# Mutating a nanobody against a peptidoglycan binding-like protein

The target is a peptidoglycan binding-like domain-containing protein from Amycolatopsis, and the sequence used here may be just one domain of it.

Target sequence: MRRILVTAAVLTAGFGLAPATASADVSAAAATCNSVKKISLGNNYIRQPVNTNGAGRNCQLSYGDSGSAVTALQQALKLCNYKANIAADGDFGEQTLKALIYAQEKRGVDNDGIYGPITRGVLGWPAYNGNGFTGSCAKDV

Starting nanobody (VHH): QVQLQESGGGLVQAGGSLRLSCAASGNPVSSLNIGWYRQAPGKEREFVAAITSSGSTIYADSVKGRFTISRDNAKNTVYLQMNSLKPEDTAVYYCASLRGRYWGQGTQVTVSS

The two are predicted to dock like this:
Amino acid sequence: MRRILVTAAVLTAGFGLAPATASADVSAAAATCNSVKKISLGNNYIRQPVNTNGAGRNCQLSYGDSGSAVTALQQALKLCNYKANIAADGDFGEQTLKALIYAQEKRGVDNDGIYGPITRGVLGWPAYNGNGFTGSCAKDV
Amino acid sequence: QVQLQESGGGLVQAGGSLRLSCAASGNPVSSLNIGWYRQAPGKEREFVAAITSSGSTIYADSVKGRFTISRDNAKNTVYLQMNSLKPEDTAVYYCASLRGRYWGQGTQVTVSS
């Protein structure tokens, strides 16, 4: 399609043509994270939530979600994001929600209690090796 | 209340470059976390890049190394420099703030092969 909305706009000068954009409601849900990906840092790695159906790390977790992606988030909150006092039980419940909101606030991002790509980018991530958690926290890559 | 306006889209050949702008009003852009998202026909909207109020930048894996987000506080504007464009970058691009509650109207980017 090009002929582009710009072309249509020229044809309709003075008619107030609105561009043909996606709906004004732009809150479409992102894919839910359903797994964990190891991301290499040389001899170490971090473990981050991922969606296996195409979205990769561009995925979300929120209240009520469960599974290994939630566990990876909980471990990051507990080990690398202000010593969150939570269990890494794989259930995104009220304690995980509060810990995430606190971490988001302290990291200076929107504290909506929804994990997504922006939150991924500002959290600290536990660095692991063959002996487990190294005690060091890495930035997102 | 924050208002956001995207501009800078257009038609470009593969391998080319475009710079998108997200002009903010209502709040200083330096106090906002601004994200770029895109939606191709028949696909869900996806995250592209963001800059936080502190200046940290985040990129989707699909655009790392090709796109650069930056901020000009004097112009109250966030930019997305898009280099080495591919046909799969064709989409409507949106900027957003505050949990995606404040969205612009979108700007079309079309990359021809």

Residues are numbered sequentially along each chain, without an antibody numbering scheme. The site centres on a target loop running from Gly108 to Gly116 and the helix that follows, from Pro117 to Val122. The loop offers exposed backbone and the acidic Asp110 and Asp112, while the helix presents the nonpolar Pro117 and Ile118. Target Arg57 and Asn58 lie in another loop at the site.

All structures and outcomes here are computed from models of the interface, and none is measured. Every mutation is in the nanobody. Each design is built on and compared with the working design, the best one so far.

## 1. I58T+Y59F+S97D

With I58T+Y59F in CDR2 and S97D in CDR3, computed binding goes down. In the starting design, Ile58 rests against Ile118 and Gly121 of the target helix, Tyr59 grazes target Arg120, and Ser97 has no regular partner.

The variant cannot be placed reliably on the target, so its contacts are unknown. A polar threonine may suit the helix less well, or the new aspartate may be repelled by the acidic loop, but these effects cannot be separated. The starting nanobody remains the working design.

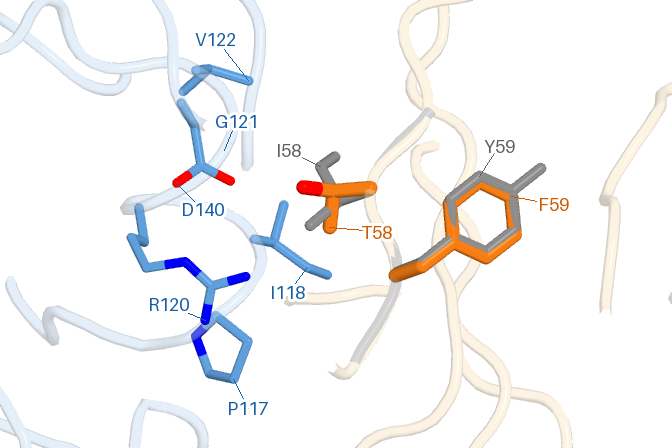
I58T+Y59F near target Ile118, Arg120 and Gly121, with the variant laid onto the earlier pose, old side chains in gray, new ones in orange and target residues in blue. Each close-up shows one of several predicted models, with close polar atoms joined by dashes; some don't hold up in repeat predictions, and the text doesn't count them.

## 2. R99Y

R99Y, in CDR3, is expected to give a weaker binder. Arg99 makes a backbone hydrogen bond to target Asp110 and lies against target Asp112. With tyrosine, no convincing binding pose emerges. Tyrosine has the same backbone groups, so the likelier cost is the loss of a positive side chain beside the aspartates. Arg99 stays.

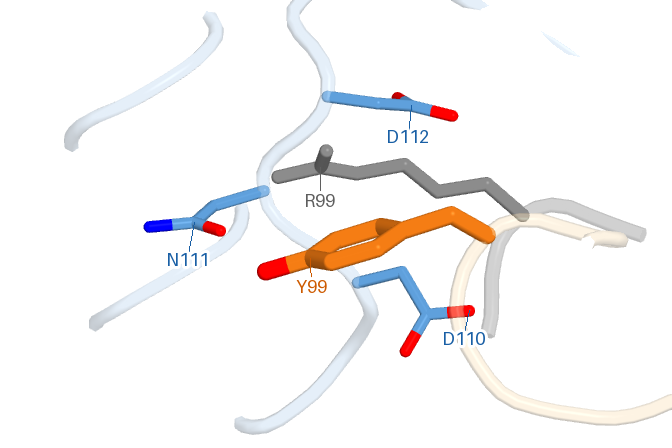
R99Y beside target Asp110 and Asp112, with the variant laid onto the earlier pose.

## 3. N33S+S53L+R99Y

Computed binding falls when N33S in CDR1 and S53L in CDR2 join R99Y. Asn33 hydrogen-bonds to target Asp110 and the backbone of target Gly108, which Ser53 only brushes. Arg99 again gives up its place by the aspartates.

The model leaves the variant's position uncertain. R99Y is already unfavorable alone, so this result says little about the other mutations. None is kept.

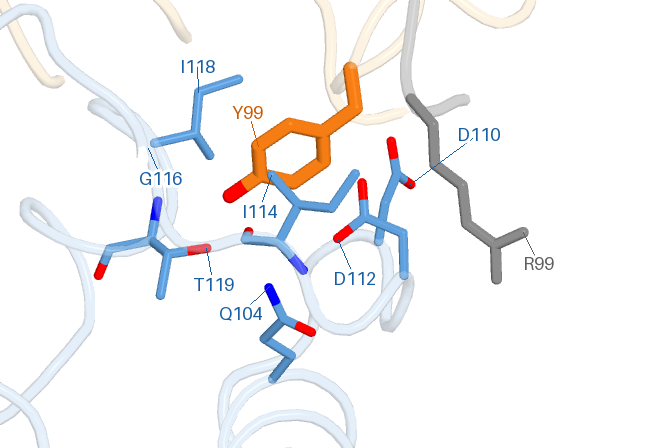
R99Y near target Asp110, Asp112 and Ile114, with the variant laid onto the earlier pose.

## 4. I58M

The design carrying I58M in CDR2 is expected to be a weaker binder. Ile58 covers target Ile118 and Gly121, whereas the methionine variant finds no dependable pose. Both side chains are hydrophobic, which suggests that shape matters here: compact, branched isoleucine may fit the helix better than long, flexible methionine. Ile58 is retained.

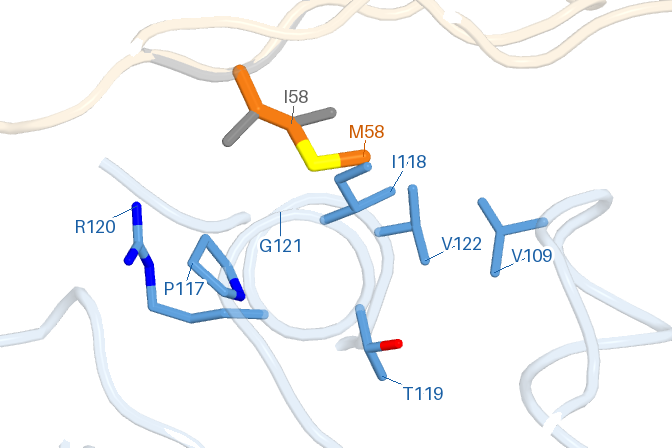
I58M by target Ile118 and Gly121, with the variant laid onto the earlier pose.

## 5. S53R+L98R+G100K

Combining S53R in CDR2 with L98R+G100K in CDR3 sends computed binding up sharply. The nanobody shifts on the target. Where Ser53 only skimmed target Gly108, Arg53 lies against it and hydrogen-bonds to its backbone. Arg98 keeps the backbone hydrogen bond that Leu98 made to target Asp110 and also presses against that residue. Lys100, like the glycine before it, has no consistent partner.

Each mutation adds positive charge, which plausibly suits the acidic loop, though this design alone cannot divide the credit. It becomes the working design.

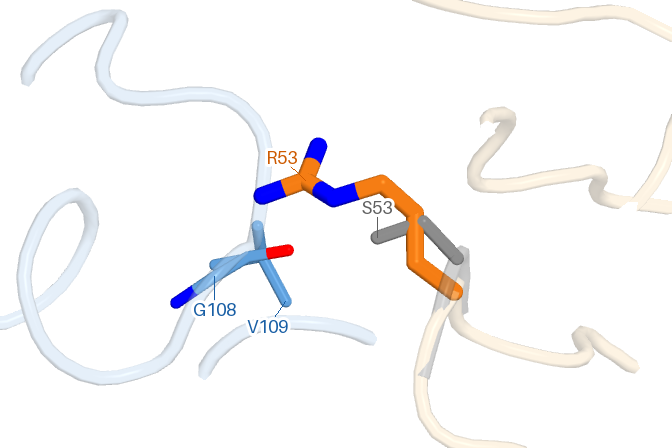
S53R beside target Gly108 and Val109.

## 6. A50M

A50M in CDR2 lowers computed binding. Ala50 sits against target Ile118, but with methionine the nanobody adopts a different pose, in which Met50 meets target Tyr63. The space over Ile118 may be too tight for the larger side chain. The working design keeps Ala50.

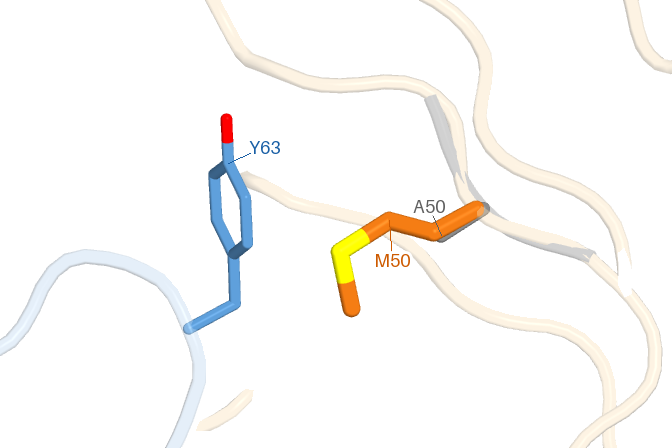
A50M near target Tyr63, with the previous binder laid onto the new pose.

## 7. R98L

Restoring the original CDR3 leucine with R98L is expected to make a much weaker binder. Arg98 leans on target Asp110 and hydrogen-bonds to it through its backbone, while Leu98 hardly reaches it. The pose shifts, and the nanobody's Arg99 takes over the backbone bond without making up the loss.

This reversal isolates one mutation from design 5 and shows that Arg98 matters to the prediction, probably because its charge complements the aspartate. Arg98 stays.

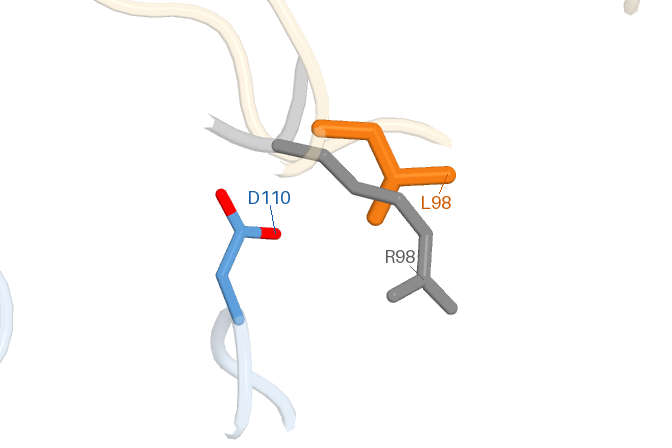
R98L next to target Asp110.

## 8. Y102N

With Y102N in CDR3, computed binding is essentially unchanged. Tyr102 touches target Ser23, and Asn102 holds no lasting contact in the shifted pose. That contact, away from the central loop and helix, appears to contribute little. The mutation is not carried forward.

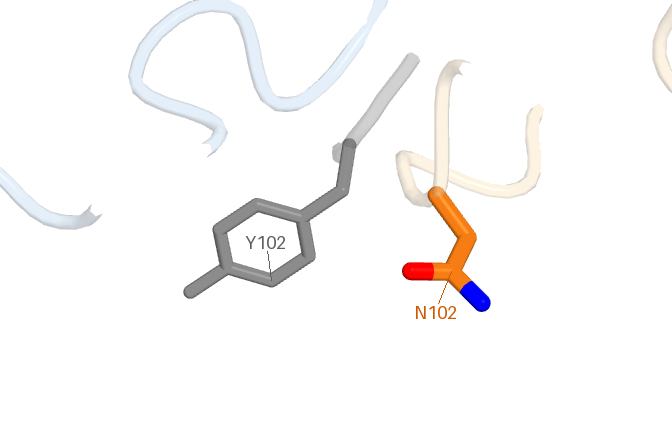
Y102N, with the previous binder laid onto the new pose and no target residue close enough to draw.

## 9. R53K

Computed binding goes down with R53K in CDR2. The pose shifts, and Lys53 still lies against target Gly108 but lacks arginine's hydrogen bond to its backbone. Since both residues are positive, charge alone seems insufficient. Arginine's longer reach and flat guanidinium group may be what allow the bond, and Arg53 is kept.

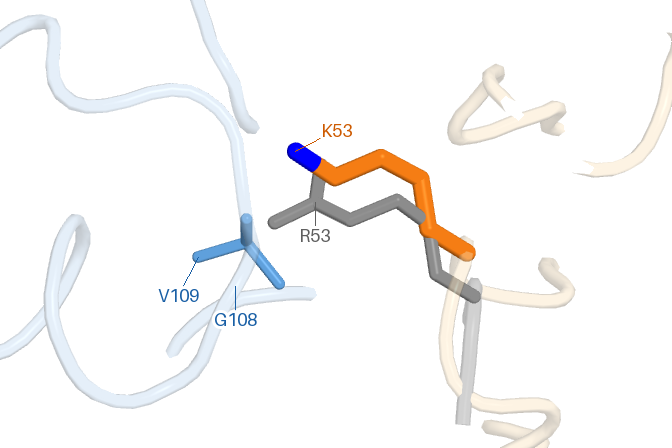
R53K beside target Gly108 and Val109.

## 10. N33Y

A much weaker binder is expected from N33Y in CDR1. In the working design, Asn33 hydrogen-bonds to the backbone of target Gly108. The tyrosine variant has no trustworthy placement. Its ring probably cannot reproduce the bond made by a small amide and may also crowd the loop. Asn33 remains.

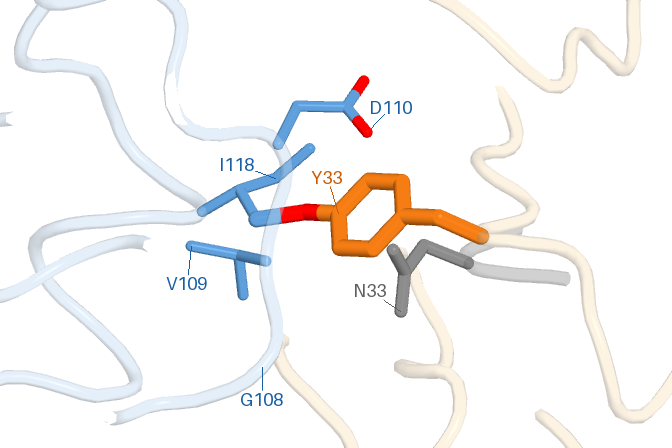
N33Y near target Gly108, Val109, Asp110 and Ile118.

## 11. R53S+T57L+R98L

Computed binding drops steeply for R53S+T57L in CDR2 together with R98L in CDR3. These mutations remove the arginines that engage target Gly108 and Asp110 and replace Thr57, which has no regular partner. The model cannot settle on a pose.

R98L alone causes a large loss, so the separate effects of R53S and T57L are unknown. The working design is unchanged.

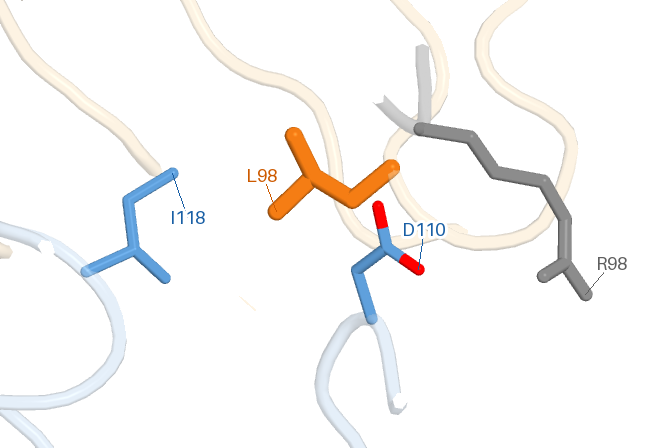
R98L near target Asp110 and Ile118.

## 12. R53S+R98L+R101P

Pairing the same reversions, R53S+R98L, with R101P in CDR3 is expected to give a far weaker binder. The nanobody binds in a different pose. Ser53 has none of Arg53's hold on target Gly108, and position 98 leaves target Asp110 for target Tyr63. Pro101 meets target Ile114, whereas Arg101 only grazed target Val26.

The new nonpolar contacts apparently do not replace those lost at the loop, although proline's own effect cannot be isolated. The design is set aside.

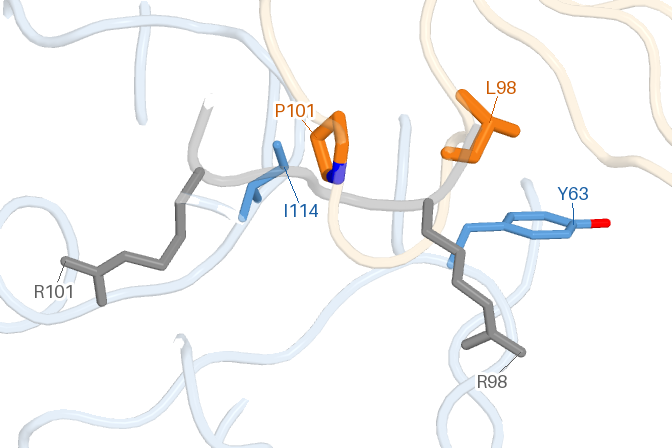
R98L+R101P with target Tyr63 and Ile114, the previous binder laid onto the new pose.

## 13. N33S

On its own, N33S in CDR1 brings computed binding down a long way. Ser33 touches target Val109 but loses the asparagine's hydrogen bond to the target Gly108 backbone. The nanobody's Arg53 also rearranges, trading its earlier bond to Gly108 for a backbone-to-backbone one and gaining a salt bridge with target Glu105.

Those gains do not compensate. With both serine and tyrosine faring poorly, asparagine seems to have the length and bonding geometry this position needs, and it stays.

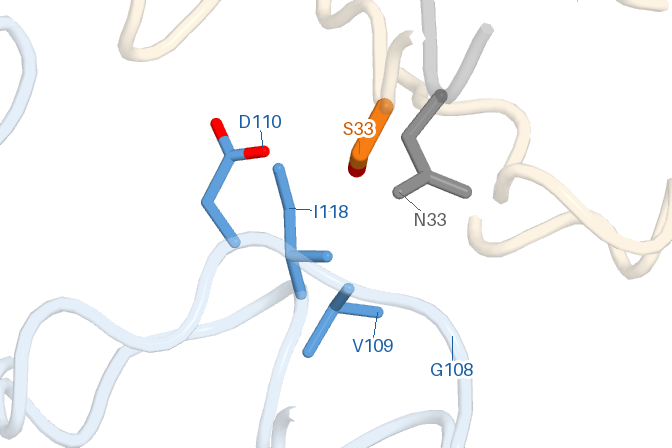
N33S near target Gly108, Val109 and Asp110.

## 14. S56V

S56V in CDR2 is expected to produce a stronger binder. Ser56 has no consistent contact, while Val56 lightly touches target Gly121 and Val122. A small hydrophobic side chain may extend the nonpolar surface that nearby Ile58 presents to the helix, though so faint a contact is only a tentative explanation. This becomes the working design.

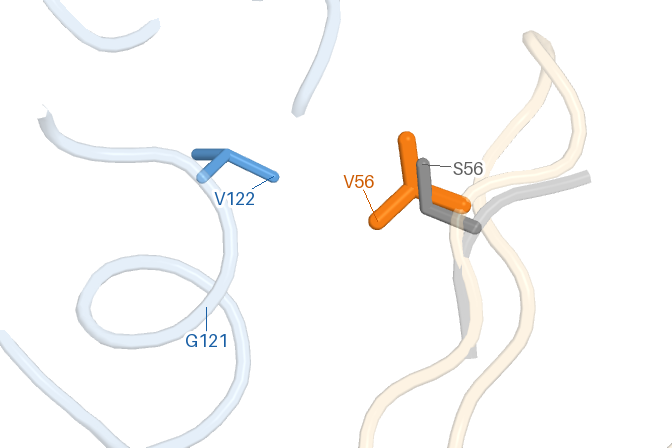
S56V beside target Gly121 and Val122.

## 15. S97N+R99Y+R101Y

Under the CDR3 mutations S97N+R99Y+R101Y, computed binding declines. In the current working design, Arg99 forms a salt bridge with target Asp112 and rests on target Ile114. Ser97 brushes target Asp110, and Arg101 brushes target Ser27.

The pose shifts, and none of the replacements keeps a stable contact. Losing the salt bridge is a plausible cause, consistent with design 2, but the other mutations may contribute. None is adopted.

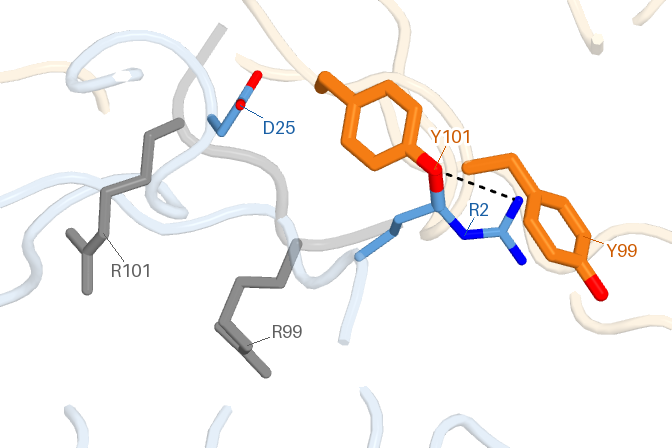
R99Y+R101Y with target Arg2 and Asp25, the previous binder laid onto the new pose.

## 16. R98M

With R98M in CDR3, the nanobody is expected to be a weaker binder. Arg98 touches target Asp110 only lightly in this working design. In the shifted pose, Met98 sits against both Asp110 and target Ile118, and the nanobody's Arg99 gains a backbone hydrogen bond to Asp110.

The added contacts do not explain the decline. Because leucine and methionine both fall short of arginine, positive charge near the acidic loop may matter more than close packing. Arg98 is retained.

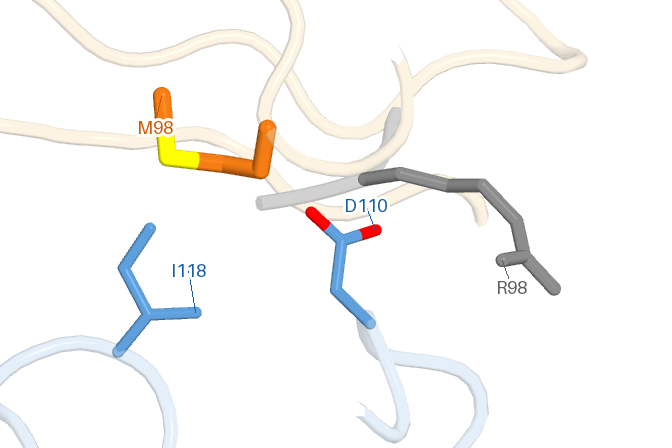
R98M near target Asp110 and Ile118.

## What this target wants from a binder

The best design overall is design 14, which carries S53R+S56V+L98R+G100K. It is expected to be a much stronger binder than the starting nanobody, and its interface is modelled with confidence.

Final sequence: QVQLQESGGGLVQAGGSLRLSCAASGNPVSSLNIGWYRQAPGKEREFVAAITRSGVTIYADSVKGRFTISRDNAKNTVYLQMNSLKPEDTAVYYCASRRKRYWGQGTQVTVSS

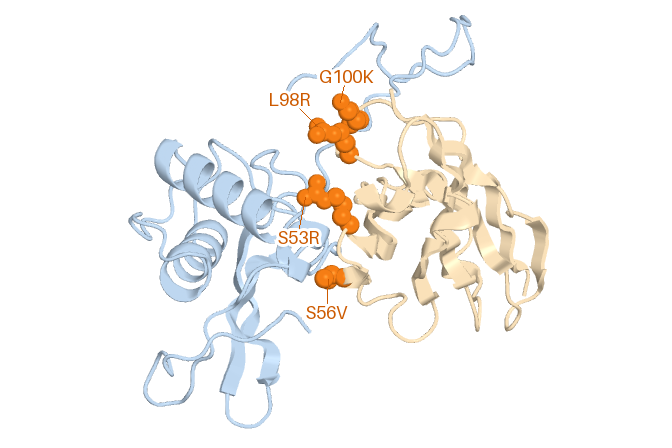
The whole final complex, with the target in pale blue, the nanobody in pale orange and the side chains that differ from the start as orange spheres.

At the target loop, the predictions favor precise hydrogen bonding and positive charge. The nanobody's Asn33 bonds to target Asp110 and the Gly108 backbone, Arg53 also bonds to that backbone, and Thr52 rests on target Val109. In CDR3, Arg99 pairs with target Asp112, and arginine is preferred at position 98 despite little direct contact. Lys100 is carried along without being tested alone.

At the helix, they favor compact nonpolar side chains: Ala50 and Ile58 against target Ile118, and Val56 near target Gly121 and Val122. The framework contributes too, although these positions are never mutated. Phe47 covers target Asn58, Pro117 and Ile118, and Asp61 forms a salt bridge with target Arg57. Lys64 bonds to the backbone of target Val141 while sitting close to the like charge of Arg57.

The predictions argue against replacing Asn33 with serine or tyrosine, substituting lysine for Arg53, putting methionine at position 50 or 58, and trading Arg98 or Arg99 for an uncharged residue.